# Fitting a helical minibinder to a DUF2442 domain

The surface that the binder covered was largely hydrophobic: the exposed side of a short helix, bordered by a strand and by loops with backbone groups available for hydrogen bonding. It belonged to a DUF2442 domain-containing protein from Acidobacteriota. The binder, a 67-residue design with three helices, lay across it with the first two.

Target sequence: MLERIGYALQKGREVERTLVGIEPFGQMIDLLAILPPEIPLPEIVVESENQIGLDWDEGSRRVLTLTVDDTQYVGFAALIGHEPLYGRVPLAGQIPETVAYLFRRLYPSSILSEPILR

Starting binder: DSRKLEIVKILLKFLIRKSEVYGPDVFEKLYEILKKRFGITEEELKELRAEAREEIRKEKAEYNKRN

Here is the predicted structure of the unmutated complex.
């Protein structure tokens, strides 16, 4: 939570002035469109004209950033528990296996998806 | 569907924040890409932008109260 507040203050001052390239914007749209429905939508951060970050921050040791640019790759950086995990994998119209794994660790299956039957 | 509308909303909020700094015409191409990818008309876009602006206003007010 504190990281999100500090991030918002920085965003209001520095990141808001960075222009956005067409290619990373399109890649971001494609990635958002294929996110599993149970995954909350991220905060969007422009890291540079060529690079957009998508942030999931659920608190201490529960953070994930995906990074898109003008390539067919997605970068990931996660701290879920005690070990950081980072890398880059191809993005080809579906969520890469490594990224799907990170989402499952960050958002374990929710039994609340059936509240009417509780 | 409501997930699609949520995606459009966060994209519009992102573009609105940038447009307030650089002017709306700077990002005209990005708004066109958004309309094409989600199959929305200019009239629908105007309505969704108004909703996104209101959401930004509410979020900003809530943040200021907590800080």
């Amino acid at each position: 939570m504190l990281e999100r507040i500090g991030y918002a203050l920085q965003k209001g001052r520095e990141v808001e002035r960075t222009l956005v390239g067409i290619e990373p914007f399109g890649q971001m749209i494609d990635l958002l469109a294929i996110l599993p429905p149970e995954i909350p939508l991220p905060e969007i951060v422009v890291e540079s004209e060529n690079q957009i970050g998508l942030d999931w921050d659920e608190g201490s040791r529960r953070v994930l950033t995906l990074t898109v640019d003008d390539t067919q790759y997605v970068g990931f950086a996660a701290l879920i528990g005690h070990e950081p995990l980072y890398g880059r994998v191809p993005l080809a119209g579906q969520i890469p296996e490594t990224v799907a794994y990170l989402f499952r660790r960050l958002y374990p299956s929710s039994i609340l998806s059936e509240p009417i039957l509780r | 569907d409501s997930r699609k509308l949520e995606i459009v909303k966060i994209l519009l909020k992102f573009l609105i924040r940038k447009s307030e700094v650089y002017g709306p015409d700077v990002f005209e191409k990005l708004y066109e890409i958004l309309k094409k990818r989600f199959g929305i008309t200019e009239e629908e876009l105007k309505e969704l932008r108004a909703e996104a602006r209101e959401e930004i206003r509410k979020e900003k007010a809530e943040y200021n109260k907590r800080n």

All structures were computed, and every gain or loss in binding reflects a model's assessment of the predicted interface, not a measurement. Each step altered the best design so far, and every change was made in the binder.

## The first helix and its neighbours

Step 1 combined p.Lys18Asn, p.Val21Lys and p.Tyr22Val. Lys18 had hydrogen-bonded to the backbone of target Val15, Glu16 and Thr18 and touched Val20 and Val46. Binder Val21 had met target Arg17, while Tyr22 had bonded to its backbone and lain along Arg17 to Leu19. Predicted binding was essentially unchanged, and the starting design was retained. Asn18, Lys21 and Val22 touched target Val46, Leu19 and Val20, respectively, and binder Leu34 reached target Phe25. The hydrogen bonds to this loop were apparently dispensable, or the new packing compensated.

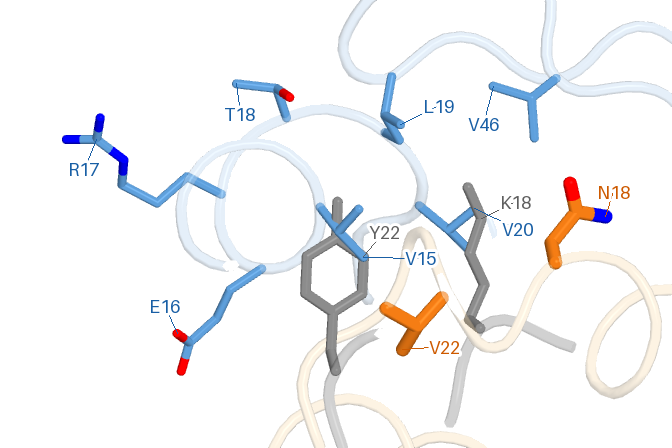
Changes p.Lys18Asn and p.Tyr22Val beside target Val15 to Val20 and Val46, with old side chains gray, new ones orange and target residues blue. Only one of the repeated predictions is pictured each time, with dashes for its possible hydrogen bonds; the text follows the consensus of the predictions, so the two can differ.

Step 2 introduced p.Arg3Ala, p.Ile10Met and p.Leu11Tyr. Arg3 had hydrogen-bonded to the backbone of target Pro36 and Ile39. Ile10 had touched target Leu32, Leu41 and Ile44, and Leu11 had rested against Phe25, Met28, Ile29 and Leu32. The combination was predicted to weaken binding greatly and was discarded. The binder could not be placed reliably. Alanine cannot make arginine's side-chain bonds, and tyrosine may have crowded a hydrophobic site, but no change could be singled out.

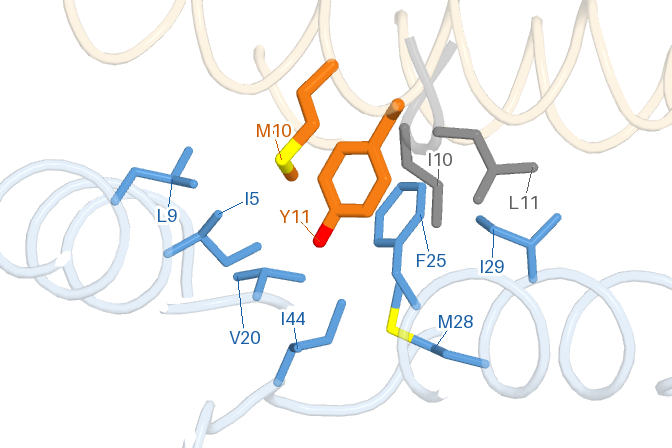
Changes p.Leu11Tyr and p.Ile10Met, with target residues including Phe25, Met28, Ile29 and Ile44.

Step 3 made p.Leu11Met alone, at that same site against the target helix. This was predicted to weaken binding, so leucine stayed. Met11 kept target Phe25, Met28 and Leu32 but traded Ile29 for Ile44. Binder Ile10 lost target Ile44, and binder Lys18 lost Val46. Hydrophobicity alone did not suffice; leucine's compact branch probably fitted better than a flexible chain.

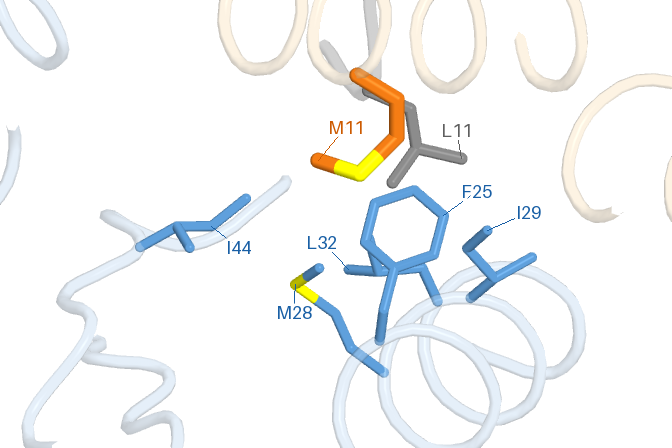
Change p.Leu11Met among target Phe25, Met28, Ile29, Leu32 and Ile44.

In step 4, p.Lys18Phe and p.Tyr22Ala replaced the loop-binding pair, while p.Tyr63Leu replaced a third-helix residue that grazed target Ile5 and Ala8. Predicted binding fell sharply, and the variant was dropped. The binder shifted: Phe18 met target Ile5 and Leu9, Ala22 met Leu9, and Leu63 had no lasting contact. Binder Leu11 and Phe14 lost target Phe25 and Val20, respectively. Since step 1 had tolerated losing the loop bonds, the bulky phenylalanine may have favored a different placement, although it was never tested alone.

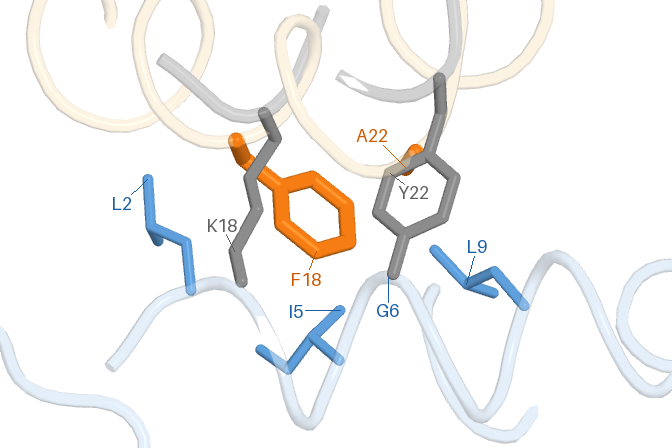
Changes p.Lys18Phe and p.Tyr22Ala near target Leu2, Ile5, Gly6 and Leu9, with the old binder superimposed on the new pose.

Step 5 brought together p.Arg3Phe, p.Glu6Leu and p.Leu30Ile. Arg3 had bonded to the target's proline-rich loop, Glu6 had brushed target Leu41, and Leu30, on the second helix, had covered target Val20, Ile22 and Phe25. A severe weakening was predicted, and none was kept. The model found no dependable arrangement for the complex. Losing arginine's hydrogen bonds was again a plausible cause, as was isoleucine's branching close to the helical backbone.

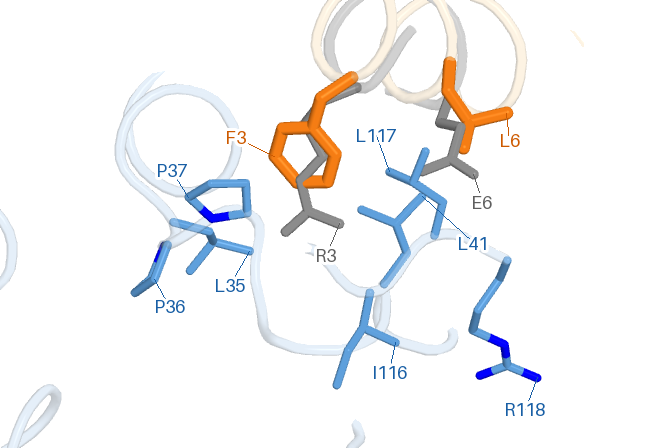
Changes p.Arg3Phe and p.Glu6Leu, with target residues including Leu35, Pro36, Pro37 and Leu41.

## The second helix and the loop-facing rim

Step 6, p.Phe38Met, replaced a ring that had rested on target Ile29. The change was predicted to strengthen binding, and this variant became the best design so far. Met38 still touched Ile29, now joined by binder Leu34, while binder Arg37 gained packing and a backbone hydrogen bond with target Gly26. Binder Leu11 lost target Phe25. The slimmer side chain may have let the second helix settle more closely against the target.

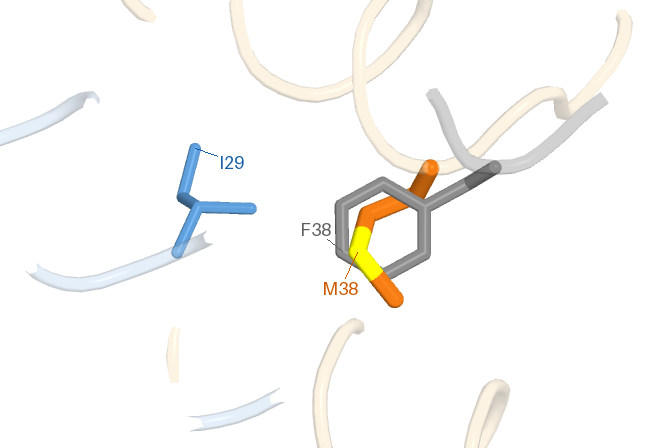
Change p.Phe38Met against target Ile29.

Step 7 tested p.Tyr22His, where the tyrosine now touched only target Leu19. Binding was predicted to stay about level, so tyrosine remained. His22 kept Leu19 and added packing and a backbone hydrogen bond with target Arg17. These additions brought no evident benefit, perhaps because bonds at an exposed edge compete with water.

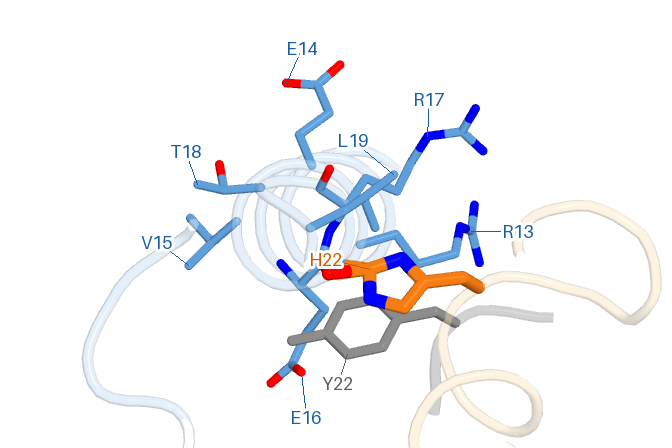
Change p.Tyr22His beside target Arg13 to Leu19.

With p.Lys29Arg, step 8 altered a residue lying against target Ile22. The prediction hardly moved, and lysine was kept. Arg29 touched the same isoleucine, probably because both side chains offer a hydrocarbon stem beneath a positive tip.

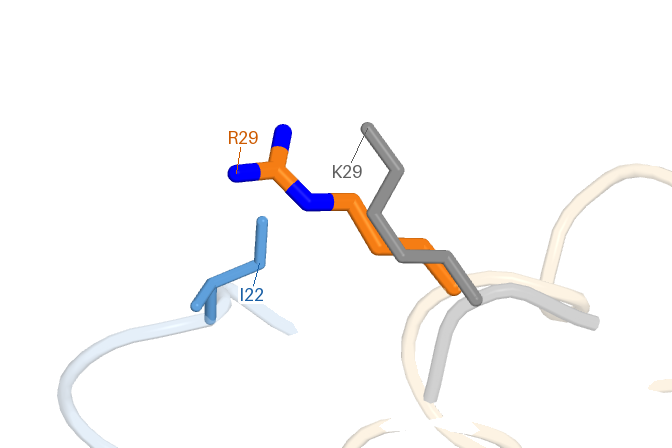
Change p.Lys29Arg at target Ile22, with the old binder superimposed on the new pose.

## The hydrophobic centre and its margins

Step 9 joined p.Ile10Phe with p.Pro24Glu and p.Glu47Ala. Ile10 had been touching target Leu41 and Ile44; binder Pro24 and Glu47 had no persistent partners. Together the changes were predicted to strengthen binding, and all three were carried forward. Phe10 spanned target Leu32, Leu41, Pro42 and Ile44, while Glu24 and Ala47 stayed clear. Binder Arg3 moved a backbone bond from target Pro36 to Pro37, and binder Ile7 lost Leu41. The ring plausibly filled the space between the target's helix and strand, though its companions could have helped through the binder's fold.

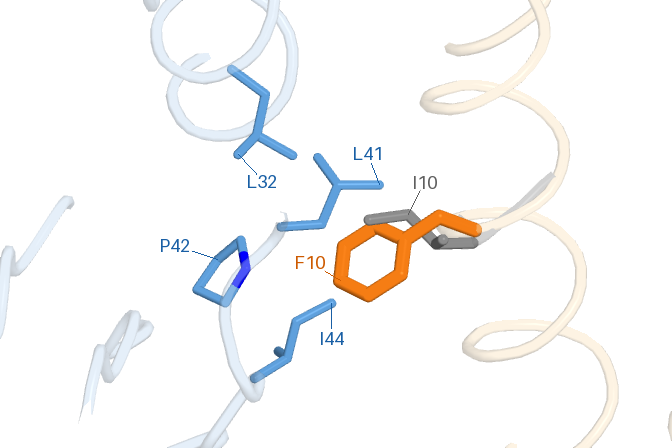
Change p.Ile10Phe among target Leu32, Leu41, Pro42 and Ile44, with the old binder superimposed on the new pose.

Step 10 made p.Phe10Ala, p.Leu11Phe and p.Lys18Glu. Besides the newly added ring, it replaced Leu11, then against target Met28 and Leu32, and Lys18, which touched target Glu16 and bonded to the Thr18 backbone. Much weaker binding was predicted, and the set was rejected. In a displaced pose, Ala10 only skimmed target Leu41, Phe11 met Phe25 and Met28, and Glu18 had no stable partner. Lost hydrophobic bulk, a poorly fitting ring and a negative charge near target Glu16 could each have contributed.

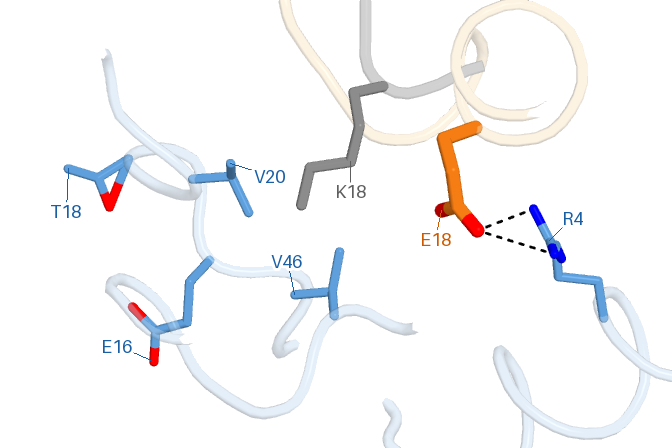
Change p.Lys18Glu, with target Arg4, Glu16, Thr18, Val20 and Val46.

Step 11, p.Val21Leu, enlarged a residue that by then had no regular target contact. It made no appreciable difference to predicted binding and was not adopted. Leucine also found no partner, suggesting that the position lay outside the packed surface.

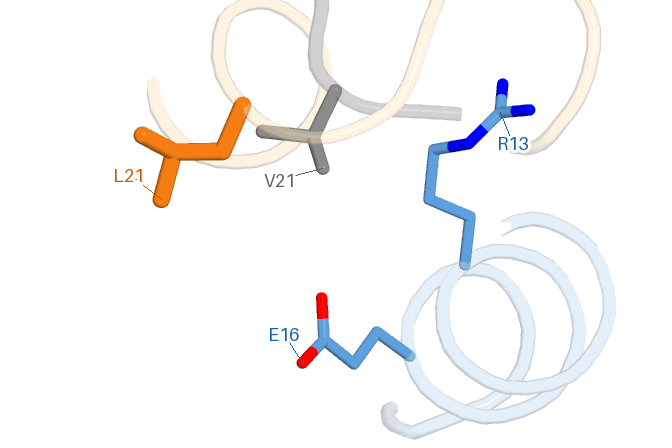
Change p.Val21Leu near target Arg13 and Glu16.

In step 12, p.Leu30Met replaced the leucine covering target Val20, Ile22 and Phe25. Predicted binding held steady, and leucine stayed. Met30 preserved those contacts and added target Gly21; binder Tyr22 reached target Glu16, while Lys18 lost its bond to target Thr18. This patch seemed more accommodating of methionine than the site around binder position 11.

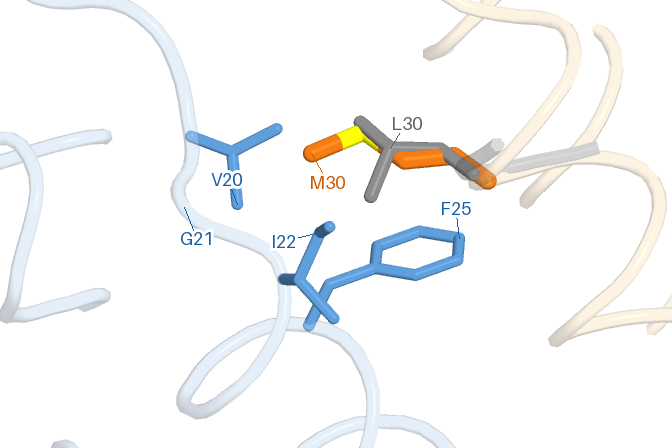
Change p.Leu30Met over target Val20, Gly21, Ile22 and Phe25.

Step 13 shortened a side chain without lasting target contacts through p.Glu20Asp. The effect on predicted binding was negligible, so glutamate remained. Asp20 made no steady contact either. Binder Lys18 and Tyr22 lost their bonds to the target's Thr18 backbone, and Tyr22 left Leu19, again suggesting that the loop contacts mattered little.

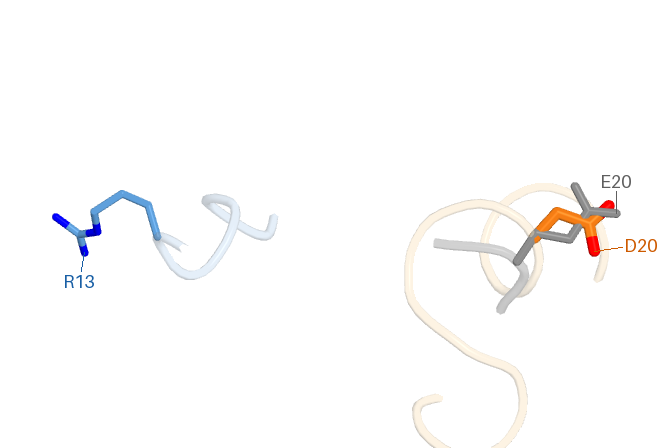
Change p.Glu20Asp near target Arg13.

Step 14 combined p.Arg3Leu, p.Phe10Gln and p.Leu30Arg. Arg3 had bonded to the backbone of target Pro37 and Ile39, Phe10 had spanned target Leu32 to Ile44, and Leu30 had covered the patch beside target Phe25. Binding was predicted to weaken drastically, and the changes were abandoned. No trustworthy pose emerged. The set removed a hydrogen-bond donor while putting polar groups against hydrophobic surfaces, and any of these could explain the loss.

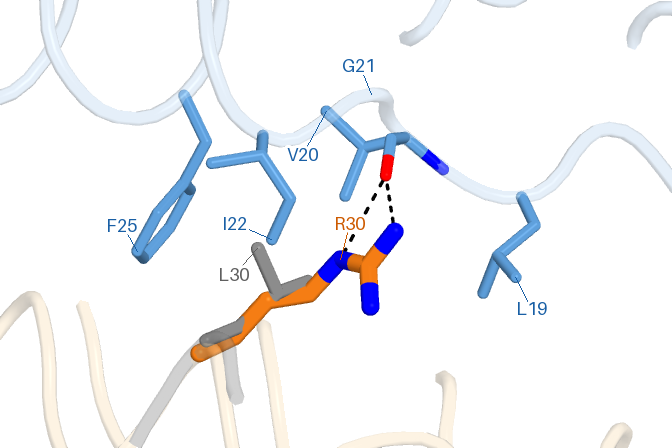
Change p.Leu30Arg, with target Leu19 to Ile22 and Phe25.

## The loop edge and the face of the target helix

Step 15 revisited p.Tyr22His. In this background, tyrosine lay along target Arg17, Thr18 and Leu19 and bonded to the backbone of Arg17 and Thr18. Once more predicted binding was about the same, and tyrosine was retained. Histidine kept the Arg17 bond and the packing with Arg17 and Leu19 but gave up Thr18. Either polar ring appeared adequate here.

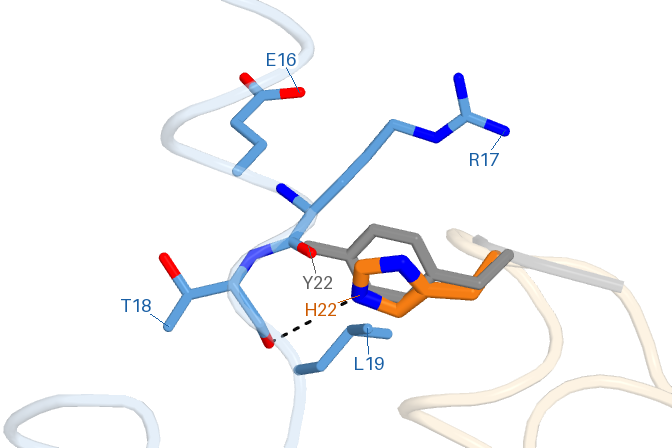
Change p.Tyr22His alongside target Glu16 to Leu19.

Step 16, p.Phe27Tyr, added a hydroxyl to a second-helix ring that had no consistent target partner. The model predicted neither stronger nor weaker binding, and phenylalanine stayed. Tyr27 reached target Val20, a contact probably too peripheral to matter.

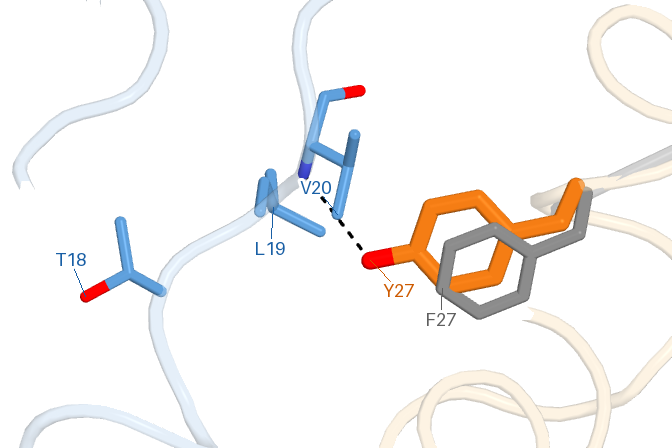
Change p.Phe27Tyr near target Thr18, Leu19 and Val20.

Step 17 comprised p.Ile7Met, p.Glu20Asp and p.Arg37Gln. Ile7 had touched target Leu32, and Glu20 had no steady partner. Arg37 had bonded to the target's Gly26 backbone, lain against Ile29 and formed a salt bridge with Asp30. Predicted binding weakened, and the variant was set aside. Gln37 kept the Gly26 and Ile29 contacts and hydrogen-bonded to Asp30, while Asp20 remained unengaged. Met7 added target Ala33, but binder Phe10 and Leu11 both lost target Leu32. As p.Glu20Asp had been neutral alone, disturbed packing around Leu32 was a reasonable, unproven explanation.

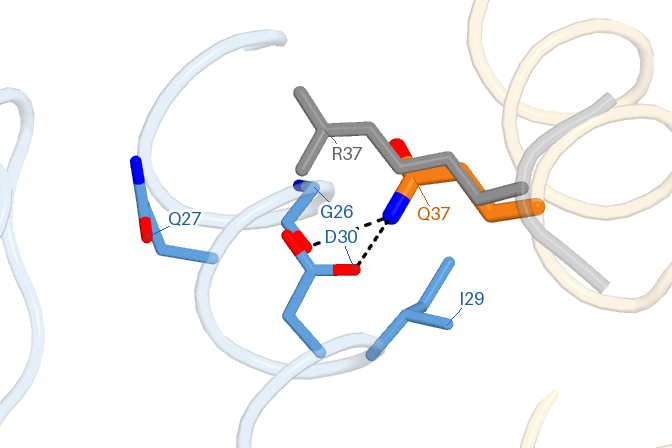
Change p.Arg37Gln beside target Gly26, Gln27, Ile29 and Asp30.

Step 18 applied p.Glu6Asp, p.Leu34Ala and p.Tyr63Glu. Glu6 had rested on target Leu41, Leu34 had bridged target Phe25 and Ile29, and Tyr63 had just reached target Gln10. The predicted loss of binding was large, so none was carried forward. None of the new residues held a contact. Binder Leu11 exchanged target Leu32 for Ile29, and Phe14 lost target Val20. Alanine may have left a gap against the target helix, though its effect was not isolated.

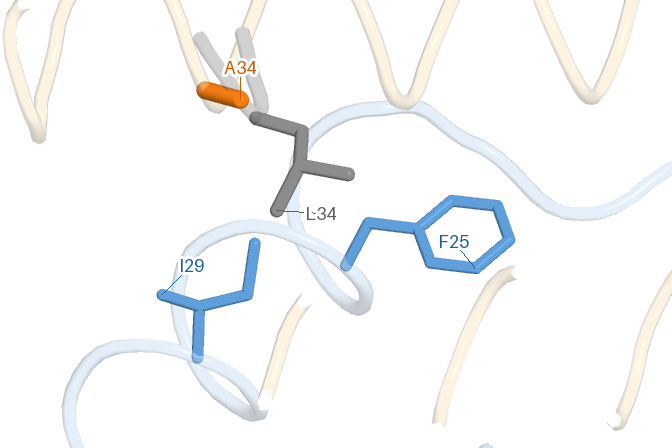
Change p.Leu34Ala opposite target Phe25 and Ile29.

Step 19 made p.Arg37Ile, replacing the arginine that engaged target Gly26, Ile29 and Asp30. Binding was predicted to remain much as before, and arginine was kept. Ile37 touched only target Ile29, and binder Leu34 lost target Phe25. The salt bridge thus appeared optional, making its loss a less likely explanation for step 17.

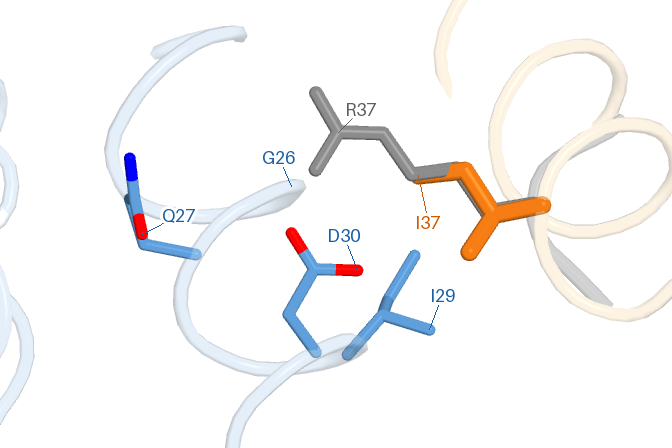
Change p.Arg37Ile beside target Gly26, Gln27, Ile29 and Asp30.

## The interface as a whole

The best design overall came from step 9 and carried p.Ile10Phe, p.Pro24Glu, p.Phe38Met and p.Glu47Ala. It was predicted to bind far more strongly than the starting design, with a confidently modelled interface.

Final binder: DSRKLEIVKFLLKFLIRKSEVYGEDVFEKLYEILKKRMGITEEELKALRAEAREEIRKEKAEYNKRN

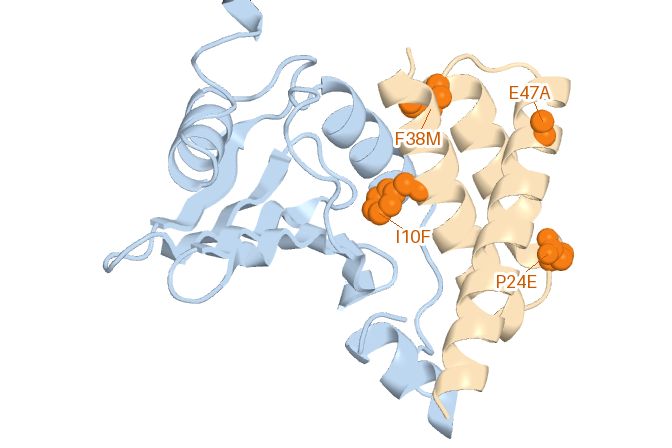
The final complex, with the target pale blue, the binder pale orange and side chains that differ from the start as orange spheres.

The predictions favored continuous, well-fitted hydrophobic cover. On the binder's first helix, this meant phenylalanine at 10 between target Leu32 and Ile44, with isoleucine at 7 and leucine at 11 against Leu32. Binder Phe14, spanning target Val20, Phe25, Ile44 and Val46, and Leu15, on Phe25, completed that face but were never varied. On the second helix, they favored leucine or methionine at 30, leucine at 34 and methionine over phenylalanine at 38, covering target Val20, Ile22, Phe25 and Ile29.

Among the binder's polar residues, Arg3 looked most worth keeping for its bonds to the target backbone at Pro37 and Ile39. Every variant lacking it lost a reliable pose, although each carried other changes. Binder positions 20, 21, 22, 27, 29 and 37 tolerated substitutions, and extra contacts there brought no predicted gain by themselves. The predictions argued against replacing Leu11 and, less certainly because the changes came in groups, against shrinking positions 10 or 34, putting polar side chains at 10 or 30, or placing a bulky ring or negative charge at 18.